Interviewer: The target is Listeria V-type ATP synthase subunit F: MKIVLNKCYGGFELSLVAEFRLCQLKGVNSHDYDFDVYSKEDRADPDLIATIEELGKAANGNYSNLKIVEIPDGSDFIIIDYDGKESVICGTDLGEA

The starting antibody Fv, numbered sequentially along its heavy (HC) and light (LC) chains, is: VH: QVQLVQSGAEVKKPGASVKVSCKASGYSSRPYEANWMRQAPGQGLEWMGWIFNKEGYPKYADKFQGRVTFTLDTSISTAYMELSRLRSDDTAVYYCARTNPDIFIPAYWGQGTLVTVSS VL: DVVMTQSPLSLPVTLGQPASISCRSSQSLVTTSGPTTLHWYLQKPGQSPQLLIYKASNRYSGVPDRFSGSGSGTDFTLKISRVEAEDVGVYYCMQLLGLPYTFGQGTKLEIK

Co-folded model of the target and the binder:
Amino acid sequence: MKIVLNKCYGGFELSLVAEFRLCQLKGVNSHDYDFDVYSKEDRADPDLIATIEELGKAANGNYSNLKIVEIPDGSDFIIIDYDGKESVICGTDLGEA
Amino acid sequence: QVQLVQSGAEVKKPGASVKVSCKASGYSSRPYEANWMRQAPGQGLEWMGWIFNKEGYPKYADKFQGRVTFTLDTSISTAYMELSRLRSDDTAVYYCARTNPDIFIPAYWGQGTLVTVSS
Amino acid sequence: DVVMTQSPLSLPVTLGQPASISCRSSQSLVTTSGPTTLHWYLQKPGQSPQLLIYKASNRYSGVPDRFSGSGSGTDFTLKISRVEAEDVGVYYCMQLLGLPYTFGQGTKLEIK
């Protein structure tokens, strides 16, 4: 399964274009949808993954460097945040991506 | 009411460039993107790409990558499309379109700009 | 790229009769969240395209209720219950699932 992490010290933030594309794929009004950075479901959301893959660097908020990390399907996982830079711990370690 | 007004028709020679403008009015405070489409005579619609308002992030369809440039002047609510190294098969009506932010689908279209490329 | 295929490409219809336009995509247009990313536009003669139906079945504001959309996955249909003279033009389906956005070839509706 794929998840999205911020790999720099600025914290996780989507750009406006990424939020637009995510809302477009979800078919929701922007007033009705807020991406939750603390939700495991949102971090693994296939629409988010597609958005990051399509937009590349354009998906990054002002101080973010968002990367897709692959972990074993069905893994329980924890996101570790140090000054906005994130890593993942899971039941099966895939190493750093 | 949202209106998009495009610049007038142009006649160009092969190898030249063209710049089409698209001015938006009646938009509330945050138009997020401008899409560009074209339609060759007697043909269907083709998406060329889009550009986002605040960050100015253009996305170009691969077919146009390297020949097209999208820009924005947010102070006058105007998007621009410049196509270089024109060929006769670039003869088309060029449309700008902007998204209705309630549904995230292109719903507001300019009147179109005919660009004719002939020798 | 997602390929959109419309049929018929030419549709002569008698006033007051129903019309049906088919659109098929090369891949499913349902996102993993469930919404369908298929939309319908009408381009009347000499005009810009106007949005008719969004997300397969929702009529856009100001669109008469004689227009309806249906379908899911890869097969979609636009229906007009009773064709009026103002319905003349070219109908396009469009997908927003992937970039580039792509359109069907168009279906030209004419009055017999």

All structures and binding effects here are computed predictions, not measurements.

What happens with HC Y32->Q and HC F104->W together?

Designer: HC Y32 has no steady target contact, while HC F104, in CDR-H3, rests against target F20, C23, Q24, V28, N29 and S30. The pair is predicted to diminish binding, and the variant cannot be placed reliably. Tryptophan may be too bulky, though either edit could be responsible.

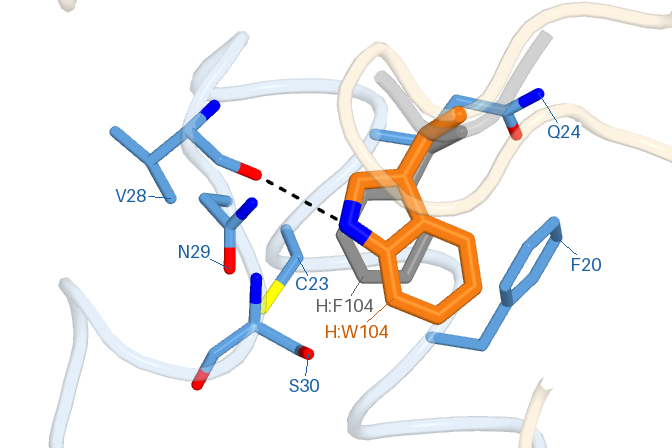
HC F104->W is shown with the old side chain gray, the new one orange, and target F20, C23, Q24, V28, N29 and S30 blue. In every panel, a dashed line is a polar contact in that particular model; the text follows the consensus of the predictions, so the two can differ.

Interviewer: How about HC F52->Y with LC L99->I?

Designer: HC F52 lies against target V17 and F20, and LC L99 against target R21 and E54. Predicted binding diminishes, with no dependable structure. A hydroxyl may suit that nonpolar patch poorly, or isoleucine's branching may fit badly.

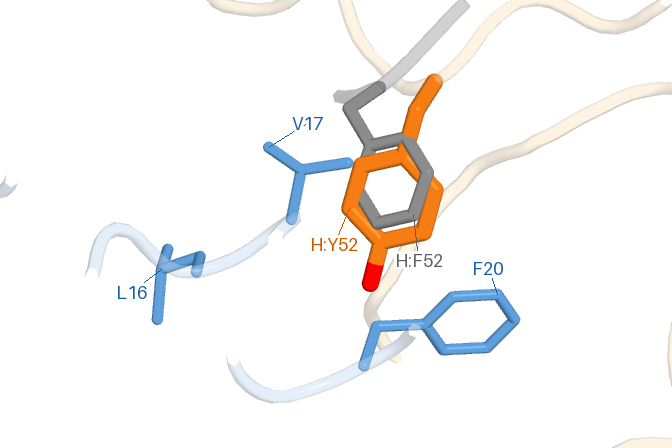
HC F52->Y is shown with target L16, V17 and F20.

Interviewer: And LC Y101->E alone?

Designer: This CDR-L3 tyrosine hydrogen-bonds to target Q24. Replacing it is predicted to diminish binding and leaves the docking uncertain. Glutamate is shorter and charged, so it probably cannot replace both the ring and the bond.

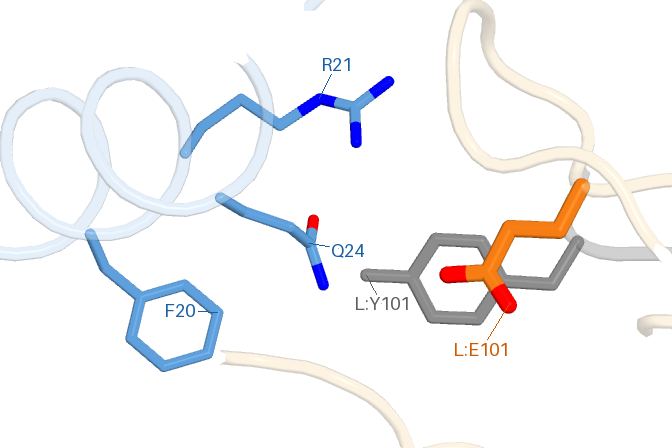
LC Y101->E appears beside target F20, R21 and Q24.

Interviewer: What does HC Y32->F do?

Designer: The tyrosine, in CDR-H1, has no consistent target partner, and predicted binding stays about level, so the start remains the running best. Phenylalanine finds no partner either, while HC W50 loses contact with target V17. The hydroxyl seems dispensable.

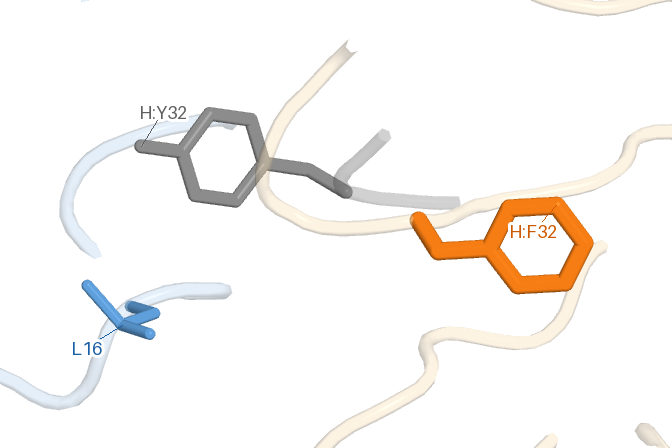
HC Y32->F is shown with target L16.

Interviewer: What about HC E33->I plus HC E55->M?

Designer: HC E33 touches target F20, and HC E55 touches target L16. Together the edits are predicted to diminish binding. No trustworthy arrangement emerges, so contacts cannot explain why greasier side chains fare worse beside nonpolar partners.

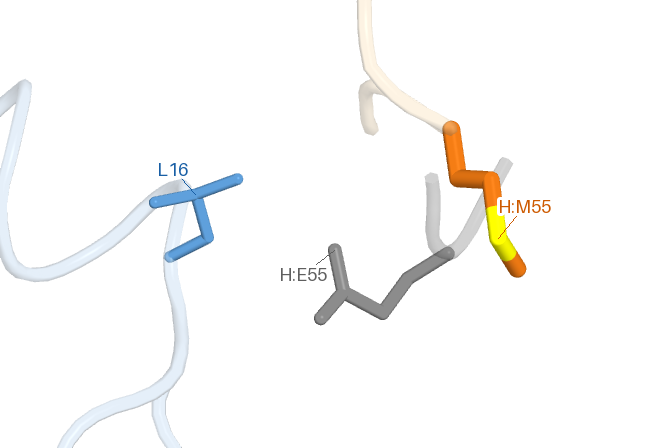
HC E55->M appears with target L16.

Interviewer: How do LC T31->Y and LC L96->E fare?

Designer: LC T31, in CDR-L1, sits against target L25 and hydrogen-bonds to its backbone. LC L96 touches target Q24, and its backbone bonds to target R21. Binding is expected to diminish, and the complex is unresolved. Crowding by tyrosine or burial of a charge could be the cause.

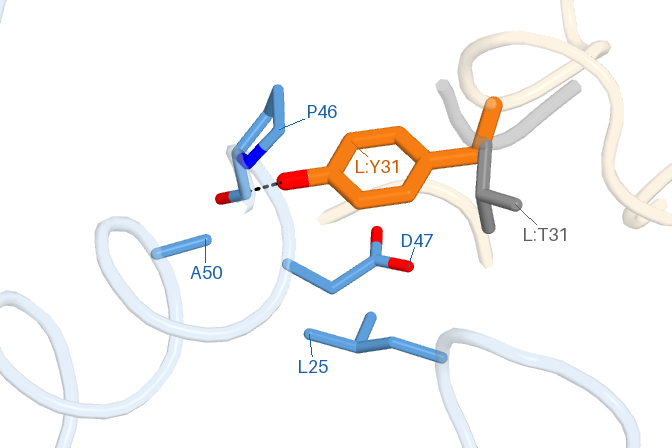
LC T31->Y is shown with target L25, P46, D47 and A50.

Interviewer: And LC L97->F with LC Y101->W?

Designer: The LC L97 backbone hydrogen-bonds to target R21, and LC Y101 bonds to target Q24. This variant is predicted to diminish binding, without a reliable placement. The added bulk may push CDR-L3 off the target helix.

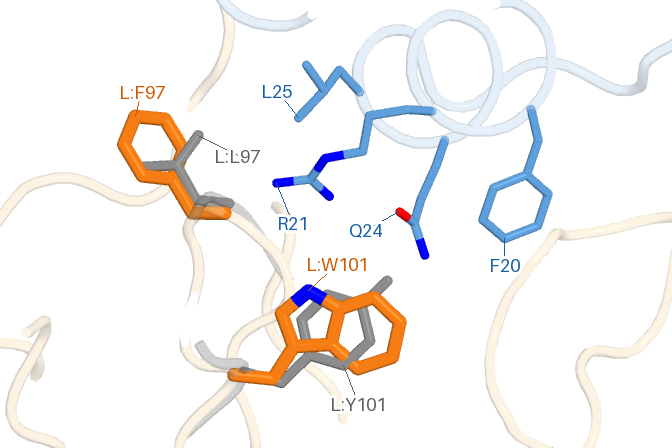
LC Y101->W and LC L97->F are overlaid on the earlier design's pose, with target F20, R21, Q24 and L25.

Interviewer: What if LC T31->Y comes with HC W50->R?

Designer: HC W50, in CDR-H2, covers target V17 and L55, while LC T31 holds target L25. Modelled binding diminishes, and the geometry is uncertain. Arginine is plausibly a poor match for a nonpolar surface, but the tyrosine is also suspect, appearing in both this variant and an earlier losing pair.

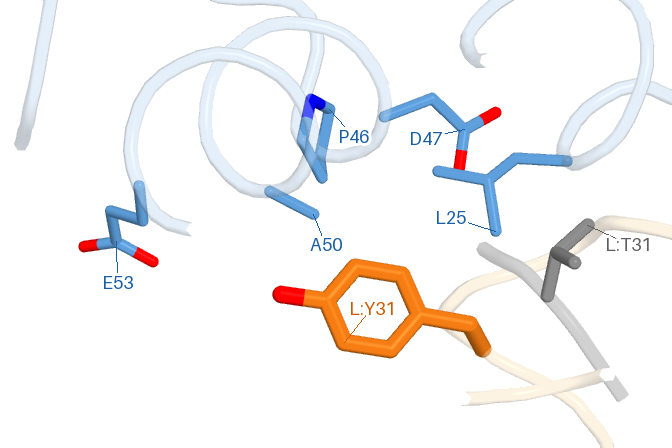
LC T31->Y appears with target L25, P46, D47, A50 and E53.

Interviewer: What comes of HC F104->Y?

Designer: The phenylalanine spans target F20, C23, Q24 and loop residues V28 to S30. Predicted binding is essentially unchanged, and the edit is not kept. Tyrosine retains the helix contacts and trades loop packing for hydrogen bonds to target S30, while HC D102 loses its bond to target N29. Gains and losses may cancel.

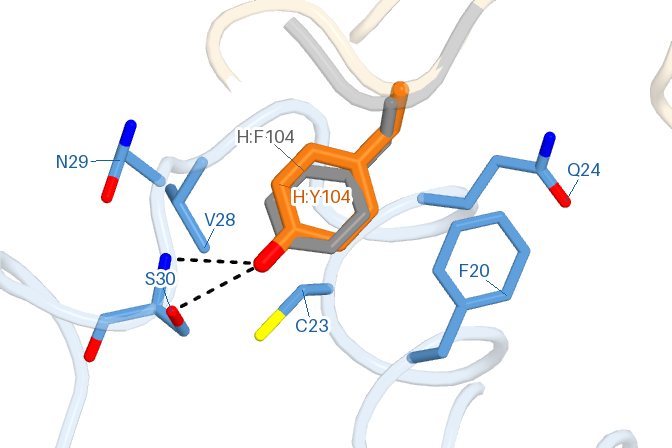
HC F104->Y is shown among target F20, C23, Q24, V28, N29 and S30.

Interviewer: And LC S33->Y?

Designer: The serine hydrogen-bonds to target K26 and D47. Binding is predicted to hold about steady, leaving the start as the running best. Tyrosine leans on target K26 and V28 without those bonds. LC T31 also loses its bond to target L25, and LC T32 its contact with target P46, so the new packing perhaps only compensates.

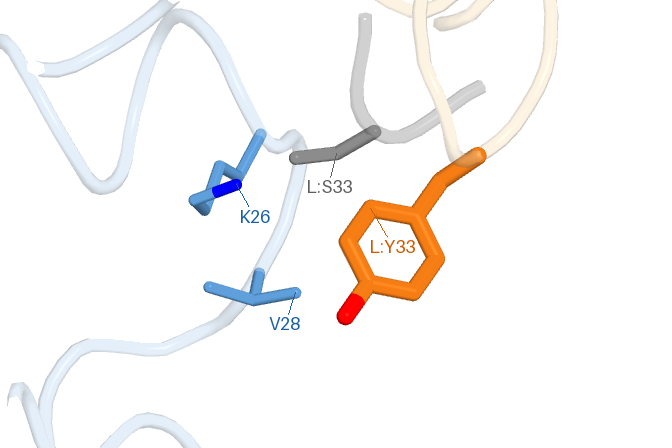
LC S33->Y is shown with target K26 and V28, the old binder overlaid on the new pose.

Interviewer: What about LC T32->A with LC P35->V?

Designer: LC T32 touches target P46 and hydrogen-bonds to target D47, while LC P35 rests on target K26 and G27. The pair is predicted to boost binding greatly and becomes the running best. Both new residues keep that packing, and the backbones of LC A32 and LC S33 now bond to target D47, although HC D102 releases target N29. A smaller side chain, freedom from proline's constraint, or both may let CDR-L1 settle better.

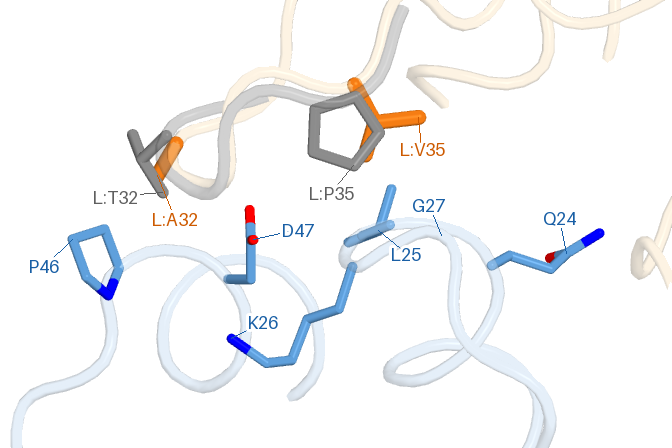
LC P35->V and LC T32->A appear with target Q24, L25, K26, G27, P46 and D47.

Interviewer: On that background, what does HC F104->L do?

Designer: The ring reaches from the target helix to target V28, N29 and S30. Leucine is predicted to boost binding, and it is carried forward. It gives up those loop contacts but keeps target F20, C23 and Q24, including its own backbone's bond to Q24. HC K59 also regains a bond to the backbone of target E54. A smaller nonpolar side chain may seat more easily against the helix.

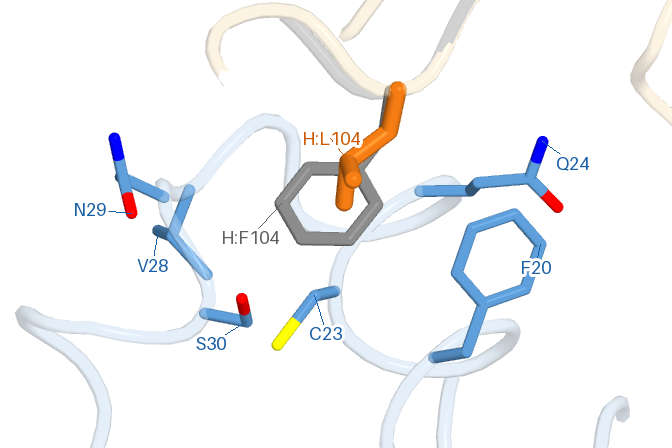
HC F104->L is shown with target F20, C23, Q24, V28, N29 and S30.

Interviewer: How does LC T31->H fare?

Designer: The threonine nestles against target L25 and bonds to its backbone. Predicted binding diminishes sharply, so threonine stays. Histidine instead contacts target P46 and D47, bonding to the latter. LC A32 loses its backbone bond to target D47, and LC S33 lets go of target K26. The larger residue seems to disrupt the loop's network, outweighing contacts gained by HC E33 with target F20 and LC K55 with target G27.

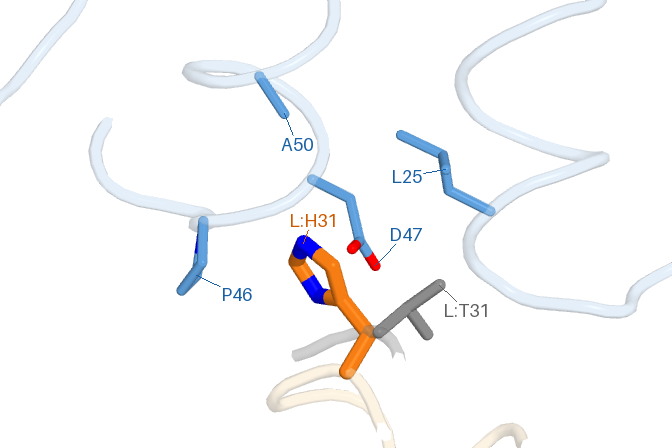
LC T31->H appears with target L25, P46, D47 and A50.

Interviewer: And LC V35->R plus LC G98->E?

Designer: LC V35 lies on target K26 and G27, while LC G98 only grazes target R21 and E54. The edits are predicted to diminish binding, and neither is kept. Arginine retains the packing and adds a bond to the target K26 backbone, glutamate remains peripheral, and HC E33 gains contact with target F20. These contacts don't explain the decline.

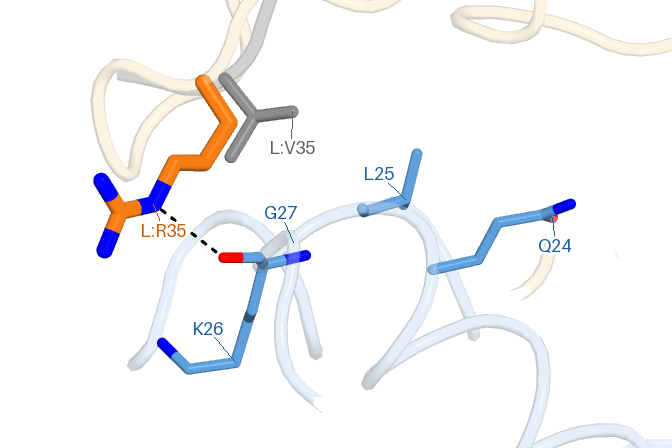
LC V35->R is shown with target Q24, L25, K26 and G27.

Interviewer: What happens with HC K59->R and HC L104->M?

Designer: HC K59 bonds to the target E54 backbone, and HC L104 touches target F20, C23 and Q24. This variant is predicted to boost binding and becomes the running best. Arginine keeps the lysine's bond. Methionine keeps target F20 and Q24 but exchanges C23 for S30, and HC E33 picks up target F20. Methionine's flexibility or arginine's reach may help, but their effects cannot be separated.

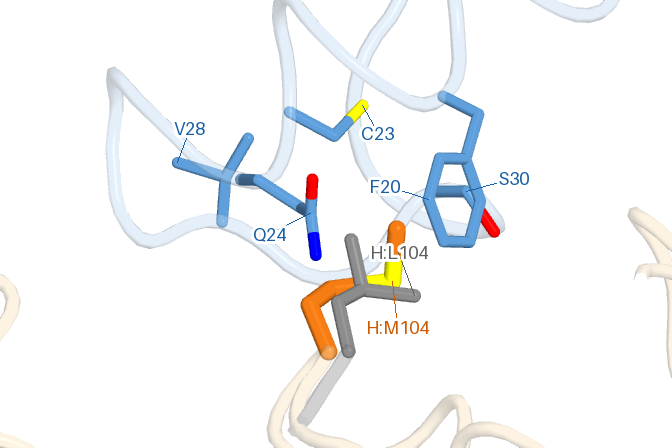
HC L104->M appears with target F20, C23, Q24, V28 and S30.

Interviewer: Which design ranks highest overall?

Designer: The one carrying HC K59->R, HC F104->M, LC T32->A and LC P35->V, which is predicted to bind far better than the start: VH: QVQLVQSGAEVKKPGASVKVSCKASGYSSRPYEANWMRQAPGQGLEWMGWIFNKEGYPRYADKFQGRVTFTLDTSISTAYMELSRLRSDDTAVYYCARTNPDIMIPAYWGQGTLVTVSS VL: DVVMTQSPLSLPVTLGQPASISCRSSQSLVTASGVTTLHWYLQKPGQSPQLLIYKASNRYSGVPDRFSGSGSGTDFTLKISRVEAEDVGVYYCMQLLGLPYTFGQGTKLEIK

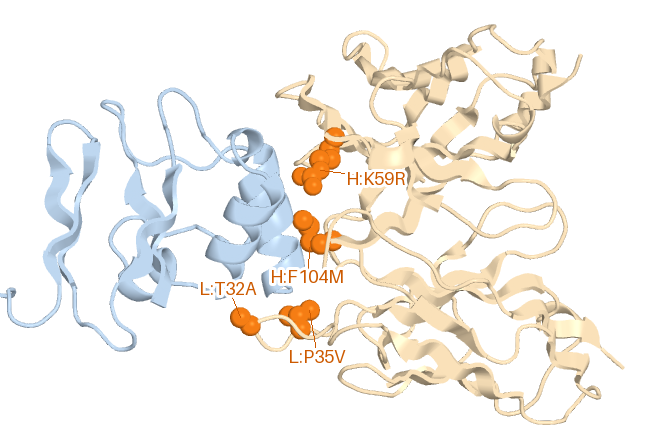
The whole final complex shows the target pale blue, the binder pale orange, and side chains that differ from the start as orange spheres.

Interviewer: What does this target want from a binder?

Designer: The predictions favor nonpolar cover for the target helix, with aromatic HC W50 and HC F52 over target V17 and F20. At HC 104 they favor leucine or methionine against target F20 and Q24, with a backbone bond to Q24.

Around that core, they favor hydrogen bonds from LC Y101 to target Q24, from the LC L96 and LC L97 backbones to target R21, and from a basic residue at HC 59 to the target E54 backbone. CDR-L1 does best with compact residues: LC T31 on target L25, LC A32 and LC S33 bonding to target D47, and LC V35 on target K26 and G27.

The clearest things to avoid are histidine at LC 31 and glutamate at LC 101. Extra bulk in CDR-L3, tryptophan at HC 104, and charges at HC 50 or LC 96 also look unfavorable, though that evidence comes only from paired edits.